Client: What is the starting design, and how does it sit on its target?

Consultant: It is a minibinder of 85 residues against a phage ABA sandwich domain-containing protein from Burkholderia.

Target sequence: MTDKELLEHAAKAAKFDFVPSKDGGIGWIGGILHKPWNPLRDDGDALRLAVKMKMDIVIGQSVKVVCVINDHNVSRVILPLDEDPYATTRRAIVMAAAGIEG

Starting binder: MSKEEKRRKKRRLLDKMIYEAIKSVSEAYSISDSKKTKELVRIFLSKATALMSAVAKTDDEEKIEKIKNEFKELVKEFKEKVKKQ

Here is the predicted structure of the unmutated complex.
């Protein structure tokens, strides 16, 4: 699944009014005052998505994994923390919101 | 079984799978911290997430039981690969 498809699915699941860009890039939300929205790249967008969907997030430093639980769609995502743990955590949040198979 | 009971049973299964995955990774790192072990962990977690997603997306008890068995084999295979590297 492409990043664009992940973002579209995540926005739909979170019931955001999401308008994707015409070139298949990053989209935006927010009616007349459009705000760029990309929880794969922006920490704030990811955090707001996780809070909106009431996710449980476990960052296991000793075992070097992030686990995200979304009980609304029964999603569970476990990813290895690697060279960019912020990007990995954002991706786990988006995947859990979208309900994605690995 | 009610829809709510099926959902609770699925949640318990998924939480058990998460616990087992985390425990398996912790045990693997206690054996080795090599680059190969990190790669084995990455592959393992990718497959584990896919199996948990498959459980989440079905109400077919036979399919869920097959996935449970696939997960058990995944964990066994992972542990063997870590020991053999």
């Amino acid at each position: 699944m492409t990043d664009k498809e992940l973002l579209e699915h995540a926005a739909k699941a979170a019931k955001f009014d999401f308008v994707p860009s015409k070139d298949g890039g990053i989209g935006w939300i927010g009616g007349i005052l459009h705000k760029p929205w990309n929880p794969l790249r922006d920490d704030g967008d990811a955090l707001r998505l996780a809070v909106k969907m009431k996710m449980d997030i476990v960052i296991g430093q000793s075992v070097k994994v992030v686990c995200v639980i979304n009980d609304h769609n029964v999603s569970r995502v476990i990813l290895p923390l690697d060279e960019d743990p912020y990007a990995t955590t954002r991706r786990a949040i988006v995947m859990a919101a979208a309900g994605i198979e690995g | 079984m009610s829809k709510e009971e099926k959902r609770r049973k699925k949640r318990r299964l998924l939480d058990k799978m998460i616990y087992e995955a985390i425990k398996s990774v912790s045990e693997a790192y206690s054996i080795s911290d090599s680059k190969k072990t990190k790669e084995l962990v990455r592959i393992f977690l990718s497959k584990a997430t896919a199996l948990m997603s498959a459980v989440a997306k079905t109400d077919d008890e036979e399919k869920i039981e097959k996935i449970k068995n696939e997960f058990k084999e995944l964990v066994k295979e992972f542990k063997e690969k870590v020991k053999k590297q």

All structures and binding effects described here are computed predictions, not measurements.

The binder lays its first two helices across the target's strands and neighboring loops. On helix 1, L14, I18 and I22 cover a largely hydrophobic stretch formed by the target's V74, R76, I78, I69, C67 and V63. Binder R11 and D15 form salt bridges with target D71 and R76, respectively. On helix 2, L45 and M52 meet target I78, T49 hydrogen-bonds to that residue's backbone, and K57 pairs with target E101.

Client: What does the first trial, T49N, do?

Consultant: It is predicted to improve binding greatly. On helix 2, threonine touches target V77 and hydrogen-bonds to the I78 backbone. Asparagine keeps that bond and rests against target I78 and E101 instead of V77. Its short amide may suit the exposed backbone of a strand, although contacts also shift elsewhere. The design with T49N becomes the baseline, the best so far, on which further edits are made.

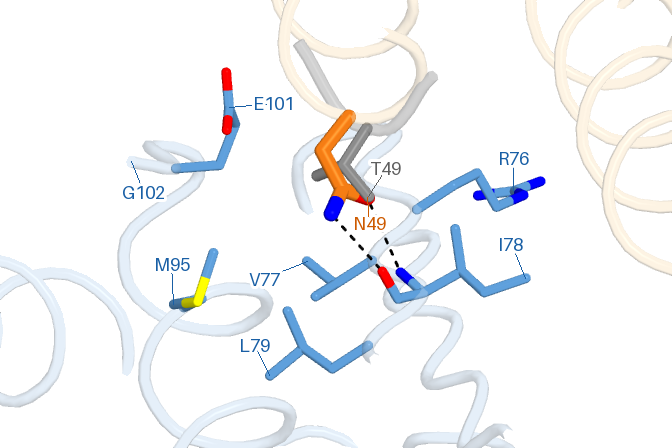
T49N near target V77, I78 and E101, with the old side chain gray, the new one orange and target residues blue. Here and below, any dashes link polar atoms that lie close in one sampled model; the description keeps to bonds found in a majority of the models.

Client: And L45I, a turn earlier on that helix?

Consultant: Computed binding goes down. Leucine contacts target I78 and P80, and isoleucine adds L79. The side chains are similarly hydrophobic, so shape may matter, but the contacts don't explain the loss. Leucine stays.

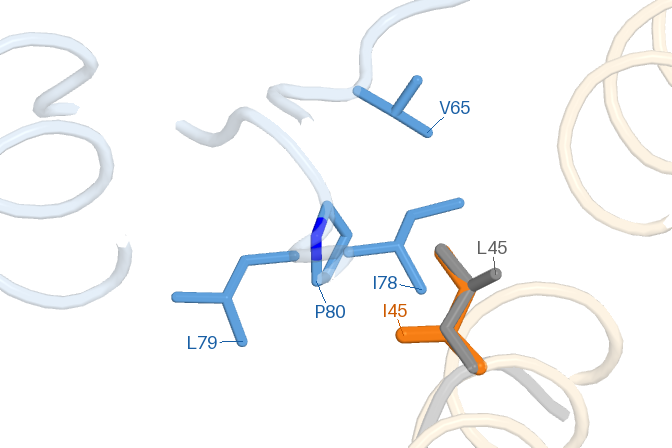
L45I with target I78, L79 and P80.

Client: What about L14M on helix 1?

Consultant: It ranks lower and is dropped. Both side chains lie against target V74 and R76, while binder I22 loses touch with target C67. Branched leucine may fit this spot more snugly than flexible methionine.

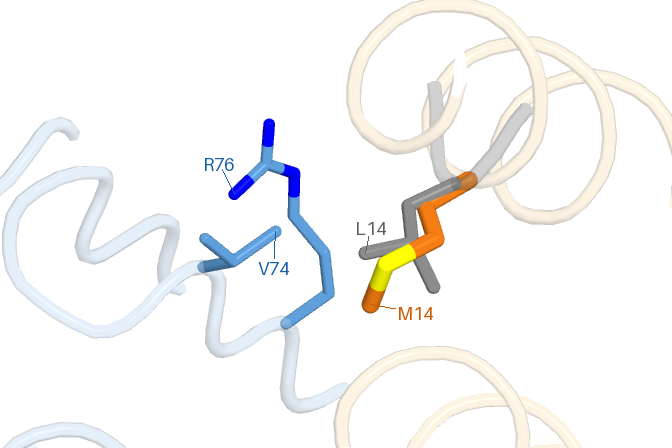
L14M beside target V74 and R76.

Client: How does A56R fare?

Consultant: Predicted affinity is about the same. This helix 2 alanine only grazes target N73 and V74. Arginine reaches V74, S75 and G99 and hydrogen-bonds to the I100 backbone, but binder L14 loses target R76. That loss, or the cost of ordering a long side chain, may cancel the gains. The baseline is unchanged.

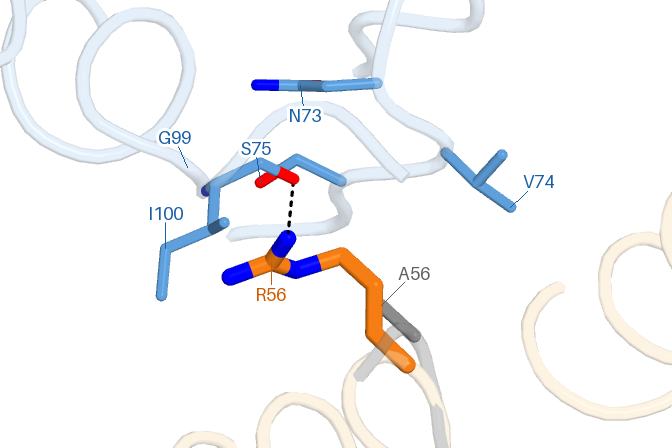
A56R among target V74, S75, G99 and I100.

Client: What happens with R42H?

Consultant: Computed binding hardly moves, so arginine remains. On helix 2 of the baseline it just brushes target P80, whereas histidine sits against it. Rings often pair well with proline, but this contact seems to add little.

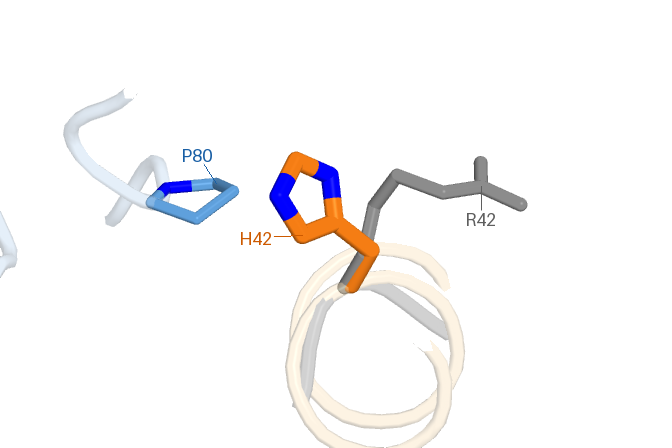
R42H next to target P80.

Client: And I22L, on helix 1?

Consultant: It underperforms in silico and is not kept. Isoleucine contacts target V63 and C67, while leucine only skims V63, V65 and I78. Binder I18 and M52 gain contacts with target I69 and I78, respectively, without making up the difference. Leucine's bulk may be awkwardly placed here.

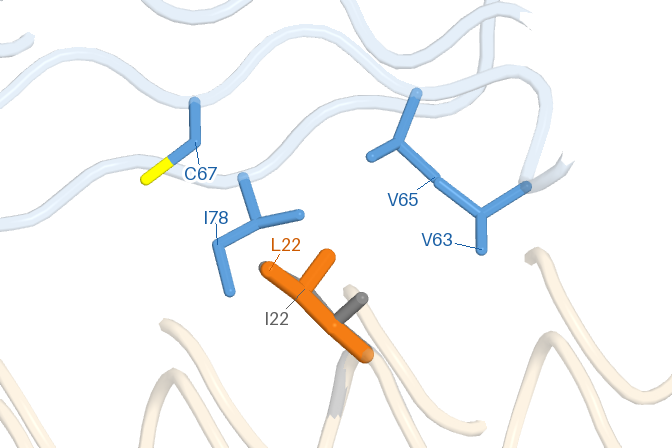
I22L with target V63, V65, C67 and I78.

Client: What comes of A50L?

Consultant: It ranks about level with the baseline, which stands. On helix 2, alanine's backbone hydrogen bond with target E101 gives way to leucine resting against that residue, and binder I22 loses target C67. A hydrophobic side chain probably has little to gain beside a glutamate.

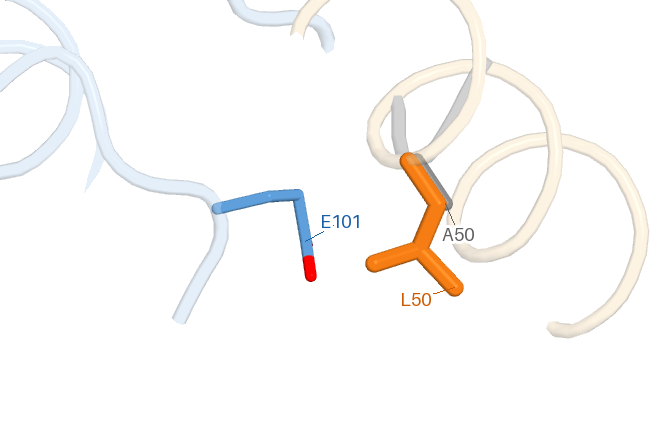
A50L beside target E101.

Client: How about L45Q?

Consultant: Predicted affinity is far lower, and the edit is discarded. Glutamine keeps leucine's contacts with target I78 and P80 and adds L79, while binder V25 meets target V65. Holding an amide against nonpolar residues may cost hydration. Isoleucine also reached L79 and ranked lower, so that extra contact is no sign of a better fit.

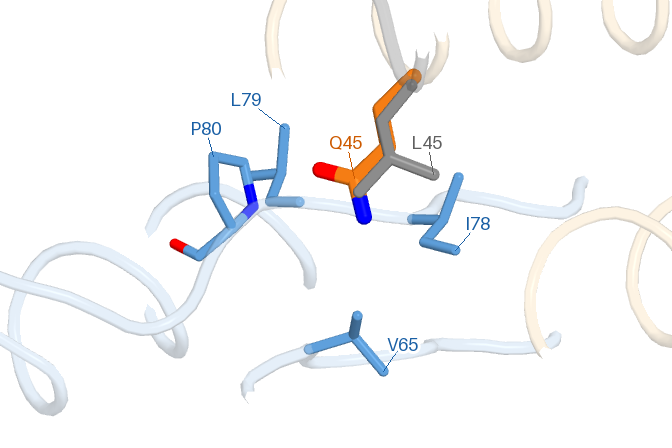
L45Q with target I78, L79 and P80.

Client: What if R11E, N49Q and K57R come together?

Consultant: The combination is predicted to impair binding severely, and none is kept. At binder position 11, the salt bridge to target D71 is replaced by neighboring negative charges. Glutamine 49 keeps the hydrogen bond to the target's I78 backbone and adds one to R76's, but leans on V77 instead of I78 and E101. Position 57 goes from a faint touch on target G99 to no lasting contact. Binder L14 also loses target V74. Repulsion at D71 is a plausible cause, but the trial doesn't separate the edits.

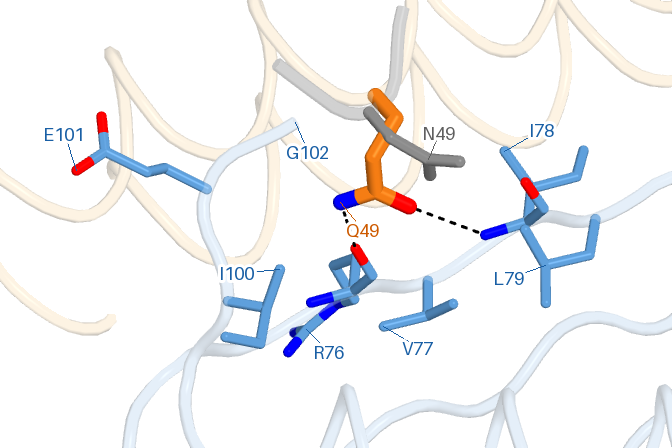
N49Q with target R76, V77, I78 and E101.

Client: And K10I, I18M and V25M, all on helix 1?

Consultant: Computed binding falls, so the baseline holds. Position 10 only grazes target V74 either way. Methionine 18 extends isoleucine's contact with target C67 to I69, R76 and I78, and methionine 25 presses on target V63 and V65, which valine merely brushed. Meanwhile, binder N49 no longer rests against target I78. The added bulk may disturb helix 2, though no single edit can be blamed.

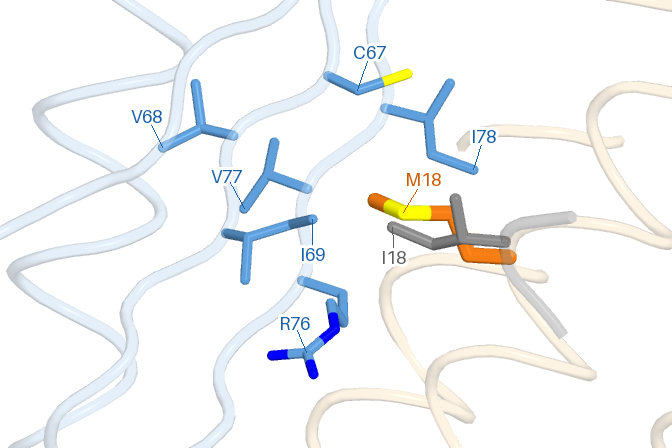
I18M with target C67, I69, R76 and I78.

Client: What does A56Y do?

Consultant: It ranks far lower and is set aside. Alanine's light touch on target N73 and V74 becomes a tyrosine contact with G99, and binder M52 loses target R76. Since arginine was tolerated here, size alone is an unlikely explanation. A rigid ring may be unable to adapt as a flexible chain can.

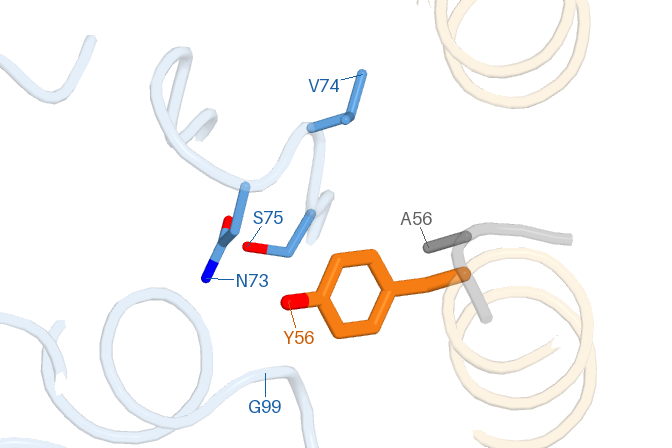
A56Y near target N73, V74 and G99.

Client: And R7H, near the start of helix 1?

Consultant: Predicted affinity is essentially unchanged, and arginine stays. Its hydrogen bonds to the backbone of target D71 and H72 are exchanged for a histidine contact with V74. Those bonds appear replaceable, perhaps because water competes for them at the interface's edge.

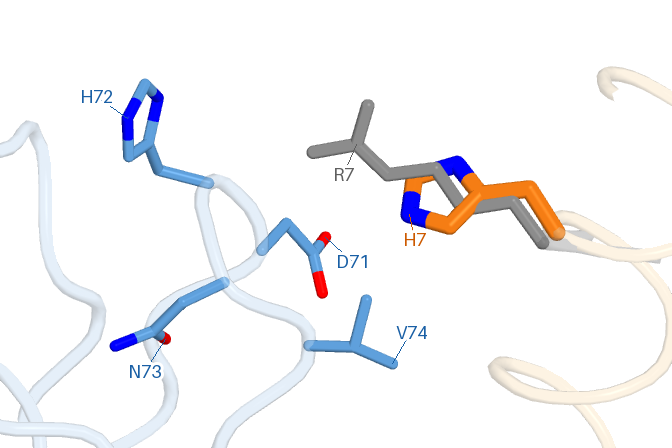
R7H with target D71, H72 and V74.

Client: How does I22A turn out?

Consultant: It outperforms the baseline in silico and is carried forward. Where isoleucine contacts target V63 and C67, alanine only skims them, along with V65 and I78. Binder V25, a turn along, now settles against target V65. Given that leucine ranked lower, a small residue may let helix 1 seat itself better.

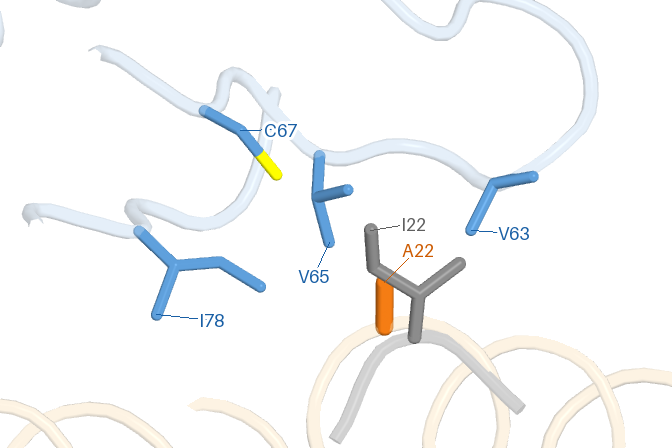
I22A with target V63, V65, C67 and I78.

Client: What about K72L?

Consultant: Computed binding stays much the same, as expected for a helix 3 position where neither side chain makes lasting contact with the target. The edit is not adopted.

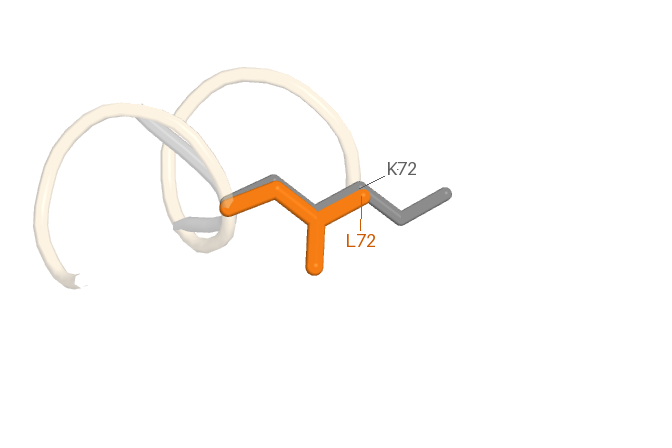
K72L, with no target residue close enough to be drawn.

Client: And L14R?

Consultant: It is predicted to impair binding sharply, so leucine stays. Arginine still touches target V74 and R76, but brings a positive charge close to R76's own. Binder K10 loses target V74, and binder K57 loses its salt bridge to target E101. Repulsion probably adds to the poorer fit that methionine suggested.

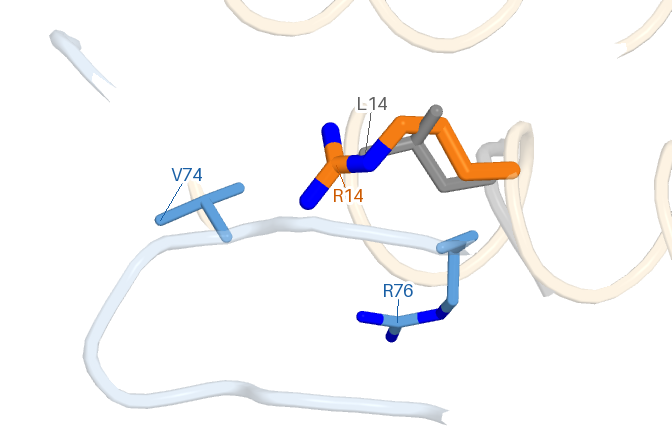
L14R beside target V74 and R76.

Client: What happens with R7Y, I18L and L45T together?

Consultant: Predicted affinity is higher, and all three are kept. Tyrosine 7 retains the contact arginine has with target V74 in this baseline and adds a hydrogen bond to the D71 backbone. Leucine 18 keeps target C67, R76 and I78 and adds I69. Threonine 45 touches target I78 and P80, as leucine did, and binder A21 and V41 now reach I78 and P80, respectively. On the other hand, binder R11 nears the like charge of target R76, and binder K57's salt bridge goes. The smaller threonine may let its neighbors approach, but the credit belongs to the set.

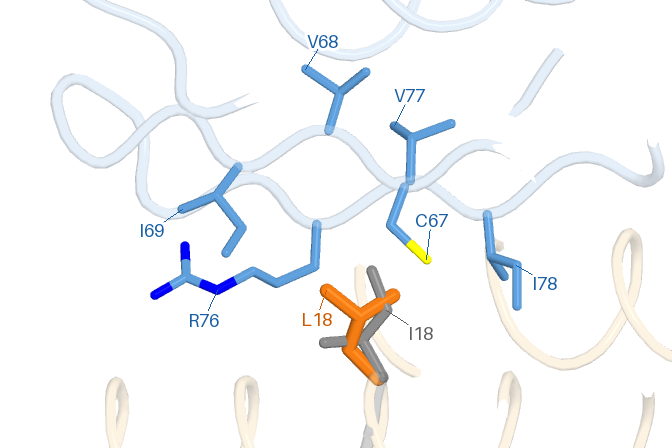
I18L with target C67, I69, R76 and I78.

Client: Which design is best overall?

Consultant: That last one, carrying R7Y, I18L, I22A, L45T and T49N. It ranks far higher than the start, and its interface is predicted with confidence.

Final binder: MSKEEKYRKKRRLLDKMLYEAAKSVSEAYSISDSKKTKELVRIFTSKANALMSAVAKTDDEEKIEKIKNEFKELVKEFKEKVKKQ

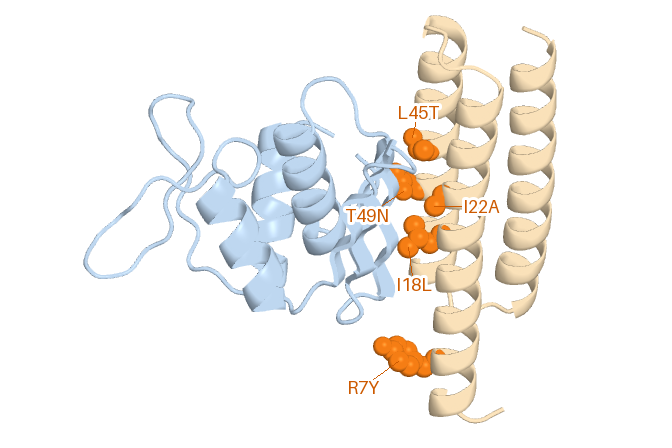
The final complex, with the target pale blue, the binder pale orange and side chains that differ from the start as orange spheres.

Client: So what does this target want from a binder?

Consultant: The predictions favor two helices fitted closely over its strands. The clearest single gain is asparagine at binder position 49, hydrogen-bonded to the target's I78 backbone. They also favor leucine at 14 against target V74 and R76, and a small alanine at 22. The best design has a hydrophobic residue at 18 spanning target C67, I69, R76 and I78, and keeps binder R11 and D15 paired with target D71 and R76. Its tyrosine 7, leucine 18 and threonine 45 are supported only as a group.

They disfavor methionine and especially arginine at binder position 14, leucine at 22, isoleucine or glutamine at 45, and tyrosine at 56. Negative charge facing target D71 is also suspect. The single edits at 7, 42, 50 and 72 make little difference. Across this surface, well-matched shape and charge appear to matter more than additional contacts.